Scientist: The target is a resolvase/invertase-type recombinase catalytic domain-containing protein from Bacillota.

Its sequence is: MRRKKKTIECIEYLSVSAPLDKVDRLEDKQSKYIHEYVKNKEYMIVGTERRHGFSQNDVDRQWHQIVDKIKKKQVDGVIVANMSVITDNLIDAFVKIAQVQAAGGIIVTVDDGRLAMQLRGF

The starting minibinder is: NSAKLTFDEYVERMTEEVKAADKRLKAEFRRANGGGALSPEARKAYKKKLFSTFPEINKRLKPRLQ

A model of the two together, with the target as the first chain:
């Protein structure tokens, strides 16, 4: 039911690699970029999580919390600009994608939206 | 369609297969690059190839997820 008659409700996750005094503004720009991407699509942003220049441990904790919300059916998925903003480790990126998929959720990357369509198991 | 996978089992097997693919690709690119650090272009090519393995692995594993 969730995929055909309703928009797909997603949390956007904002993360930039930048000096602390620029992080908030650049995350705001990233949010605008994501919102422009979803305007004419089936996605709706119902929540925002931000890295705020925090450590990778904090990113991992925030990601786990998002996956948990998806497991509990509180949201349908997560949208990010690309996986490189979440982690600089390619294996960790794939693990994070797999966690969302295993939770029954949708993961969308704006820059790699074609990658999301190329991942046939979604 | 034999055994179904739990959430943890699916993540674990996906992780193992990606790590194996990564180990293989790193060895390939290091040999092609003379054993040294990869250029930015070589790193991009390596990442692209590693990223292409995810659909193939998931095609085998996702149908087994409970």
């Amino acid at each position: 039911m969730r995929r055909k008659k309703k928009t797909i409700e997603c949390i956007e996750y904002l993360s930039v690699s930048a000096p602390l005094d620029k992080v908030d503004r650049l995350e705001d720009k990233q949010s605008k970029y994501i919102h422009e991407y979803v305007k004419n699509k089936e996605y709706m942003i119902v929540g925002t999580e931000r890295r705020h220049g925090f450590s990778q441990n904090d990113v991992d904790r925030q990601w786990h919390q998002i996956v948990d919300k998806i497991k509990k059916k509180q949201v349908d998925g997560v949208i990010v600009a690309n996986m490189s903003v979440i982690t600089d480790n390619l294996i960790d990126a794939f693990v994070k994608i797999a966690q969302v998929q295993a939770a029954g959720g949708i993961i969308v990357t704006v820059d790699d939206g074609r990658l999301a369509m190329q991942l046939r198991g979604f | 369609n034999s055994a179904k996978l739990t959430f943890d089992e699916y993540v674990e097997r996906m992780t193992e297969e990606v790590k194996a693919a990564d180990k293989r690709l790193k060895a390939e690119f290091r040999r092609a690059n003379g054993g040294g650090a990869l250029s930015p272009e070589a790193r991009k090519a390596y990442k692209k190839k590693l990223f292409s393995t995810f659909p193939e692995i998931n095609k085998r594993l996702k149908p087994r997820l409970q």

Colleague: All structures and outcomes here are computed predictions, untested by experiment.

Scientist: The first candidate changes the binder's valine 11 to isoleucine, lysine 47 to phenylalanine and asparagine 58 to leucine. Val11, in helix 1, touches target Gln99. In helix 2, Lys47 meets target Leu90, and Asn58 grazes target Gln101 and Phe122. Is binding enhanced?

Colleague: Yes, predicted binding is enhanced, and this becomes the current lead. Ile11 reaches target Ala98 as well as Gln99, Phe47 stays on Leu90, and Leu58 brushes Met117. Binder Phe54 loses target Gln101. Extra nonpolar surface probably helps, though no single replacement can take the credit.

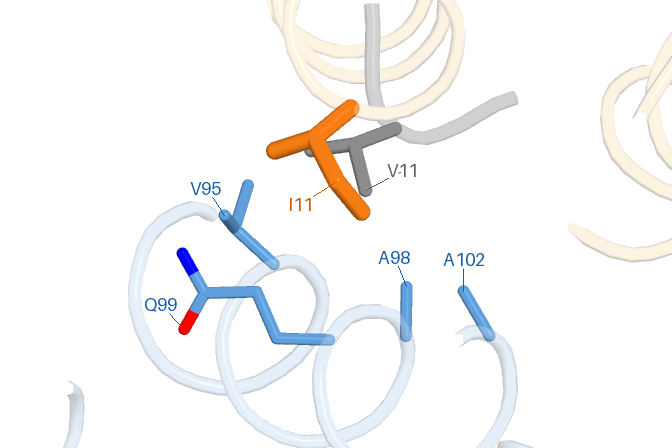
Binder valine 11 to isoleucine, with the old side chain gray, the new one orange, and target Val95, Ala98, Gln99 and Ala102 blue. Each close-up shows one of several predicted models, with close polar atoms joined by dashes; some don't hold up in repeat predictions, and the text doesn't count them.

Scientist: Binder Thr15, in helix 1, rests on target Val95. Is threonine 15 to leucine a good idea or a bad one for binding?

Colleague: A bad idea; predicted binding drops sharply. The binder can no longer be placed reliably on the target. Leucine may be too long for the space against Val95.

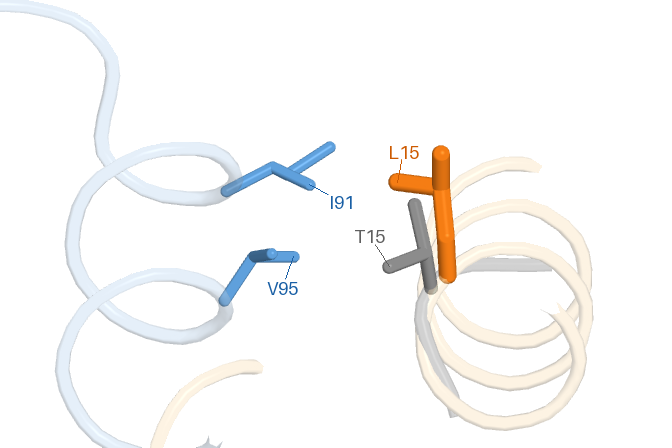
Binder threonine 15 to leucine, beside target Ile91 and Val95.

Scientist: In helix 1, binder Phe7 contacts target Val67, Lys71, Gln99, Ala102 and Ala103. Thr15 meets target Val95, and Leu58 brushes Met117. If we change phenylalanine 7 to methionine, threonine 15 to phenylalanine and leucine 58 to methionine, do we lose affinity?

Colleague: Yes, predicted affinity falls steeply, with no dependable bound arrangement. Losing the broad ring at position 7 or crowding position 15 could each be responsible.

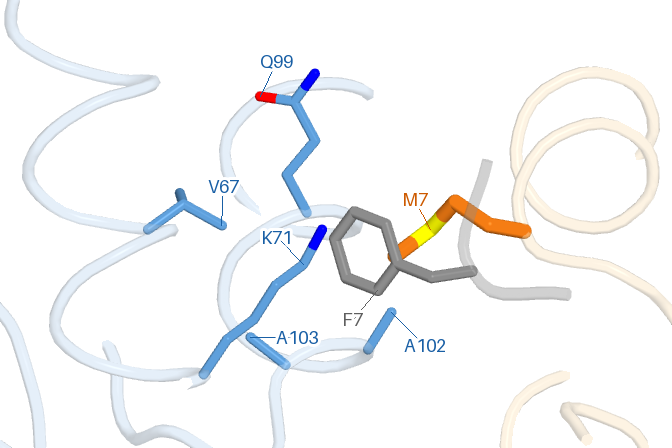
Binder phenylalanine 7 to methionine, among target Val67, Lys71, Gln99, Ala102 and Ala103.

Scientist: Binder Asp22, in helix 1, lies against target Ile91, while Leu58 just reaches target Met117. Would aspartate 22 to phenylalanine with leucine 58 to glutamate be preferred over the current lead?

Colleague: No, the lead is predicted to bind far better, and the candidate's placement is uncertain. The ring may crowd Ile91, or the glutamate's charge may be poorly suited to nonpolar Met117.

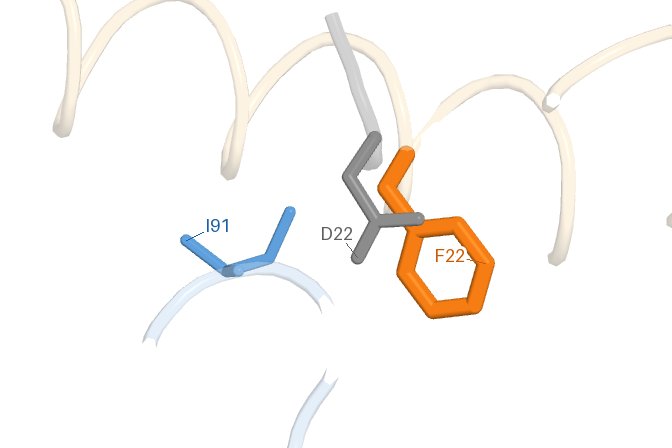
Binder aspartate 22 to phenylalanine near target Ile91, overlaid on the earlier design's pose.

Scientist: Binder Ile11 sits against target Ala98 and Gln99. How would you classify isoleucine 11 to threonine: enhancing, neutral or detrimental?

Colleague: Strongly detrimental to predicted affinity, leaving no trustworthy pose. Threonine keeps the branched shape but is smaller and has a hydroxyl, which is probably costly to bury here.

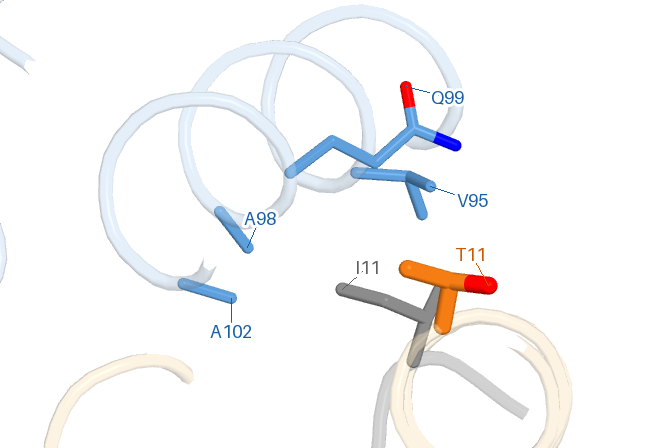
Binder isoleucine 11 to threonine, facing target Val95, Ala98, Gln99 and Ala102.

Scientist: At that same contact with target Ala98 and Gln99, does isoleucine 11 to serine enhance binding?

Colleague: No, predicted binding is greatly diminished, again without a reliable placement. Serine is polar and smaller still, so it likely leaves that patch uncovered.

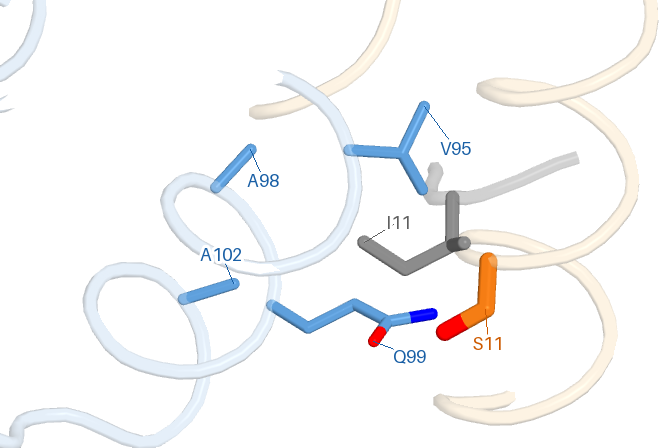
Binder isoleucine 11 to serine, facing target Val95, Ala98, Gln99 and Ala102.

Scientist: Binder Phe47 leans on target Leu90, and Leu65, in a binder loop, on target Ala102. Phenylalanine 47 to valine with leucine 65 to methionine: good idea or bad?

Colleague: Neither, really. Predicted binding holds about steady, so the lead stays. Val47 only skims Leu90, while Met65 keeps the Ala102 contact. This suggests that the ring at position 47 is dispensable.

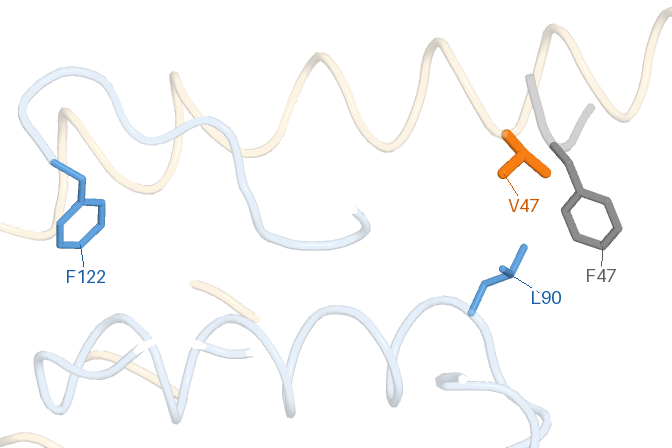
Binder phenylalanine 47 to valine, with target Leu90 and Phe122.

Scientist: In the lead, Ile11 meets target Ala98 and Gln99, and Phe47 meets target Leu90. If we combine isoleucine 11 to threonine with phenylalanine 47 to tyrosine, do we lose affinity?

Colleague: Yes, modelled affinity falls. Thr11 retains Gln99 but loses Ala98, a plausible cause, while Tyr47 stays on Leu90. The contacts don't explain why the loss is milder than with threonine alone.

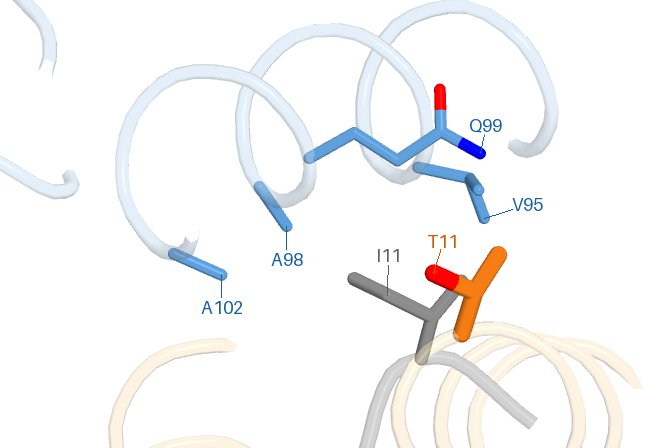
Binder isoleucine 11 to threonine, alongside target Val95, Ala98, Gln99 and Ala102.

Scientist: Binder Val18, in helix 1, touches target Ile91, and Leu50, in helix 2, touches target Leu90. Would valine 18 to leucine with leucine 50 to phenylalanine be preferred over the current lead?

Colleague: Yes, it is predicted to bind better, and both replacements carry forward. Leu18 contacts target Ile91 and Phe94, and Phe50 spans Leu90, Ile91 and Phe94. Together, the larger side chains seem to cover this hydrophobic patch more fully, one from each helix.

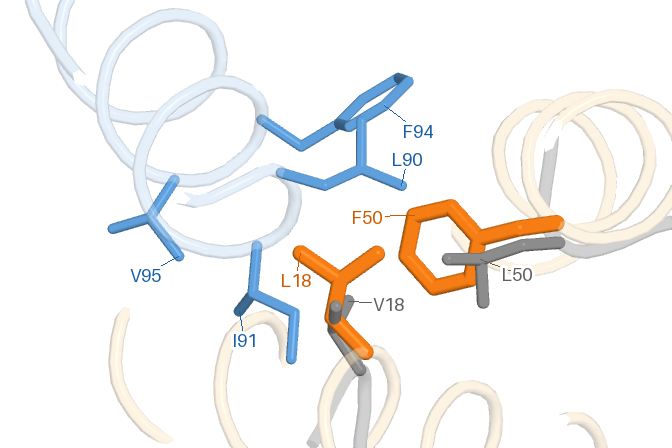
Binder leucine 50 to phenylalanine and valine 18 to leucine, with target Leu90, Ile91, Phe94 and Val95.

Scientist: Binder Leu18 now lies on target Ile91 and Phe94, and Leu65 on target Ala102. Is leucine 18 to lysine with leucine 65 to lysine enhancing, neutral or detrimental?

Colleague: Severely detrimental in the prediction, with no clear binding position. Both put a charge against nonpolar target residues, which probably cannot compensate for the water it must shed.

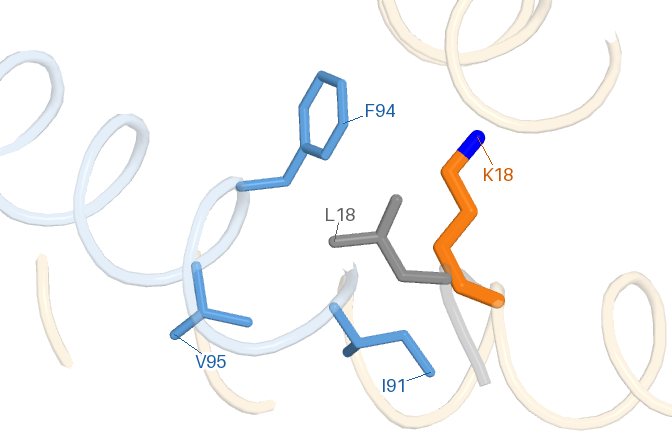
Binder leucine 18 to lysine near target Ile91, Phe94 and Val95, overlaid on the earlier design's pose.

Scientist: Binder Ile11 covers target Ala98 and Gln99, and Phe50 covers target Leu90, Ile91 and Phe94. Is binding enhanced by returning isoleucine 11 to valine and phenylalanine 50 to leucine?

Colleague: No, computed binding is much diminished. Val11 loses Ala98 and Leu50 loses Phe94, though their other contacts remain. Both are still hydrophobic, so reach appears to matter too.

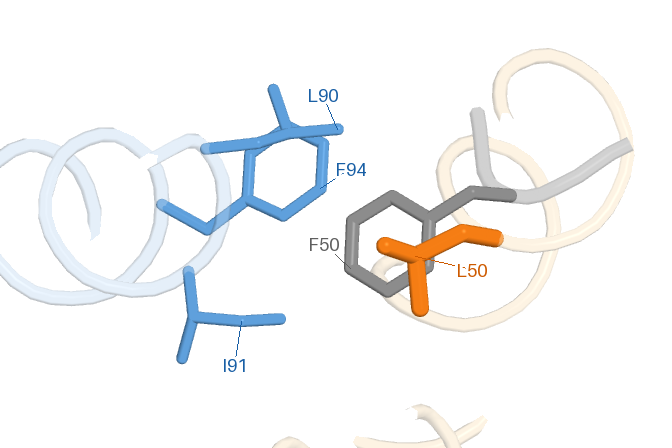
Binder phenylalanine 50 to leucine, beside target Leu90, Ile91 and Phe94.

Scientist: In binder helix 1, Lys19 grazes target Ile91 and Asp22 rests on it, while Phe47 in helix 2 meets target Leu90. Lysine 19 to leucine, aspartate 22 to leucine and phenylalanine 47 to arginine: good idea or bad?

Colleague: Neither; expected binding is about the same, and the lead is unchanged. Both leucines contact Ile91. Arg47 lies against target Phe122 and hydrogen-bonds to its backbone. These contacts may add little, or gains and losses may cancel.

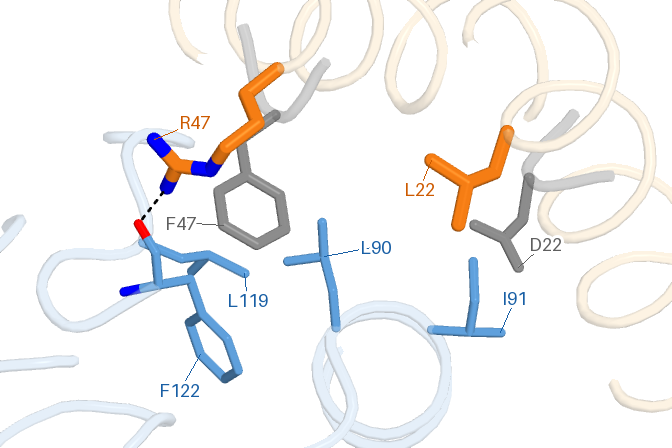
Binder phenylalanine 47 to arginine and aspartate 22 to leucine, with target Leu90, Ile91, Leu119 and Phe122.

Scientist: If we change the binder's isoleucine 11 to leucine, where it meets target Ala98 and Gln99, do we lose affinity?

Colleague: Yes, predicted affinity falls a long way. Leu11 touches the same two residues, so the contacts don't explain it. Since the side chains are isomers, the site may need isoleucine's shape as well as its size and nonpolar character.

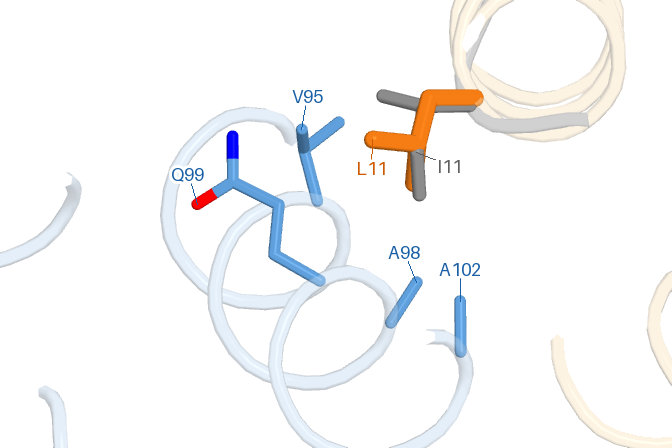
Binder isoleucine 11 to leucine, facing target Val95, Ala98, Gln99 and Ala102.

Scientist: Binder Tyr10, in helix 1, sits on target Ala102. Would tyrosine 10 to leucine be preferred over the current lead?

Colleague: No, the lead is predicted to bind better. Leu10 hardly reaches Ala102, and binder Leu65 loses it. Binder Phe7, Phe51 and Leu58 gain target Val67, Met117 and Gln101, respectively, but that apparently cannot make up for poorer coverage of Ala102.

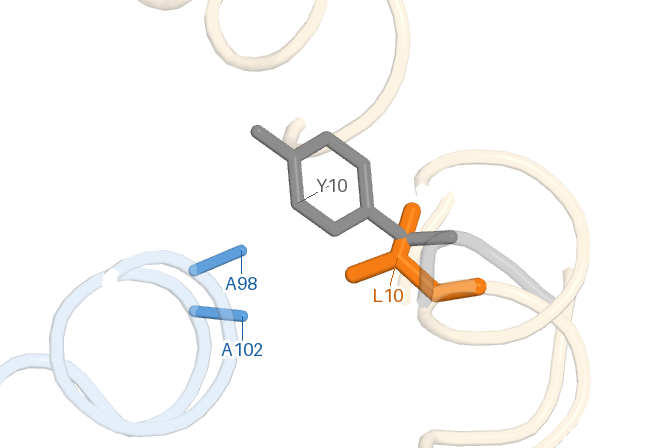
Binder tyrosine 10 to leucine, near target Ala98 and Ala102.

Scientist: Binder Phe54, in helix 2, contacts target Phe94. Is phenylalanine 54 to asparagine enhancing, neutral or detrimental?

Colleague: Highly detrimental to computed affinity, and no convincing complex emerges. A small polar amide probably cannot replace the packing between two aromatic rings.

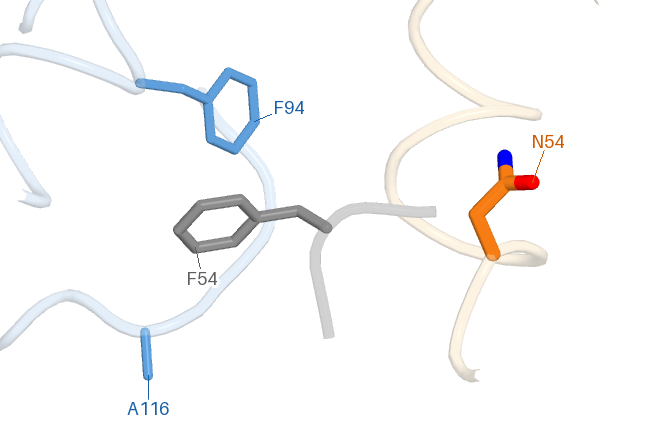
Binder phenylalanine 54 to asparagine near target Phe94 and Ala116, overlaid on the earlier design's pose.

Scientist: Binder Met14, in helix 1, lies over target Ala98. Does methionine 14 to isoleucine enhance binding?

Colleague: Yes, modelled binding is enhanced, making this the current lead. Ile14 keeps Ala98, and binder Phe51 gains target Met117. The less flexible isoleucine may seat the helices more snugly against the target.

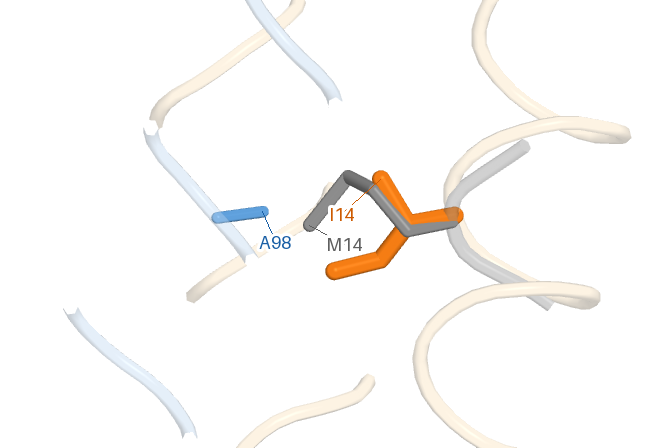
Binder methionine 14 to isoleucine, beside target Ala98.

Scientist: Binder Phe7 now touches target Lys71, Gln99, Ala102 and Ala103. Phenylalanine 7 to valine: good idea or bad?

Colleague: Bad idea; predicted binding drops. Val7 keeps only a faint contact with Ala102. Binder Phe47 also loses target Phe122, and binder Phe51 loses target Gln118 and Leu119, so the ring may help orient the whole binder.

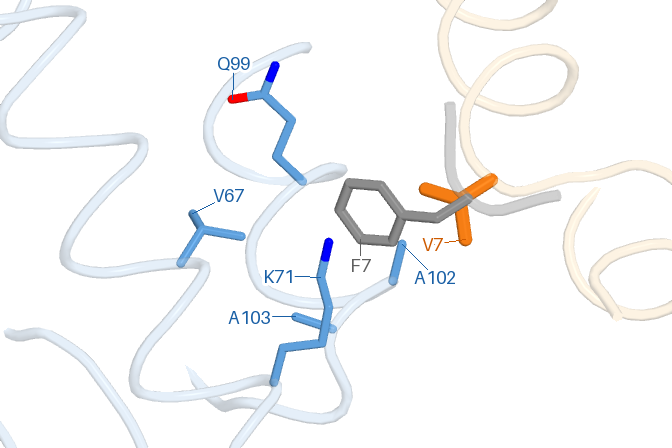
Binder phenylalanine 7 to valine, among target Val67, Lys71, Gln99, Ala102 and Ala103.

Scientist: The lead has Phe7 in that same site, Ile11 on target Ala98 and Gln99, and Leu18 on target Ile91 and Phe94. If we change phenylalanine 7 to valine, isoleucine 11 to valine and leucine 18 to phenylalanine, do we lose affinity?

Colleague: Yes, expected affinity falls greatly, and the binder's position becomes uncertain. The two valines probably weaken packing along helix 1, though the effect of Phe18 cannot be separated from theirs.

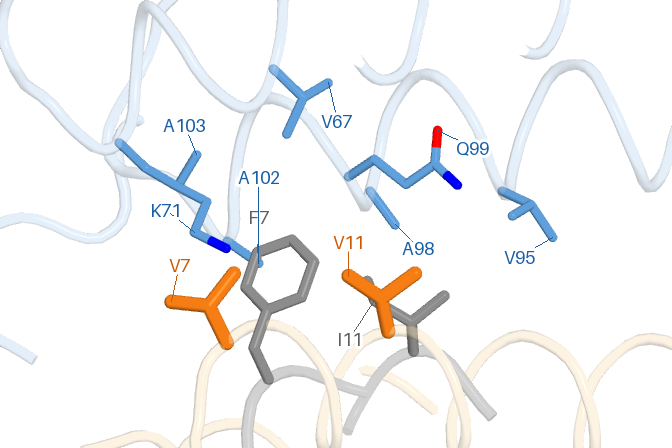
Binder phenylalanine 7 to valine and isoleucine 11 to valine, with target Val67, Lys71, Val95, Ala98, Gln99, Ala102 and Ala103.

Scientist: Which design is best overall?

Colleague: The one carrying valine 11 to isoleucine, methionine 14 to isoleucine, valine 18 to leucine, lysine 47 to phenylalanine, leucine 50 to phenylalanine and asparagine 58 to leucine. It is predicted to bind far better than the start, with a confidently modelled interface.

Its sequence is: NSAKLTFDEYIERITEELKAADKRLKAEFRRANGGGALSPEARKAYFKKFFSTFPEILKRLKPRLQ

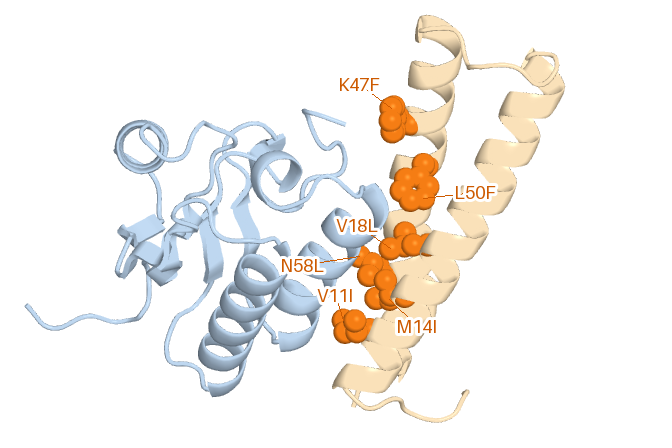
The whole final complex, with the target pale blue, the binder pale orange and side chains that differ from the start as orange spheres.

Scientist: So what does this target want from a binder?

Colleague: The predictions favor a closely fitted hydrophobic face on two helices. On binder helix 1, that means aromatic Phe7 and Tyr10 around target Ala102, isoleucines at 11 and 14 over target Ala98, and compact Thr15 against target Val95. Binder Leu18 and Phe50 are favored as a pair on the target's Leu90, Ile91 and Phe94 patch, where binder Phe54 supplies another ring. Binder Phe51 links that patch to the target loop from Met117 to Leu119, though no candidate tests it. Binder positions 19, 22, 47 and 65 appear to tolerate some substitutions.

The predictions argue against shrinking the rings at binder positions 7, 10 and 54, enlarging position 15, or replacing Ile11, even with leucine. Combinations that add charge at 18, 58 or 65 also fare poorly. Nonpolar side chains are favored where their size and shape fit the target surface.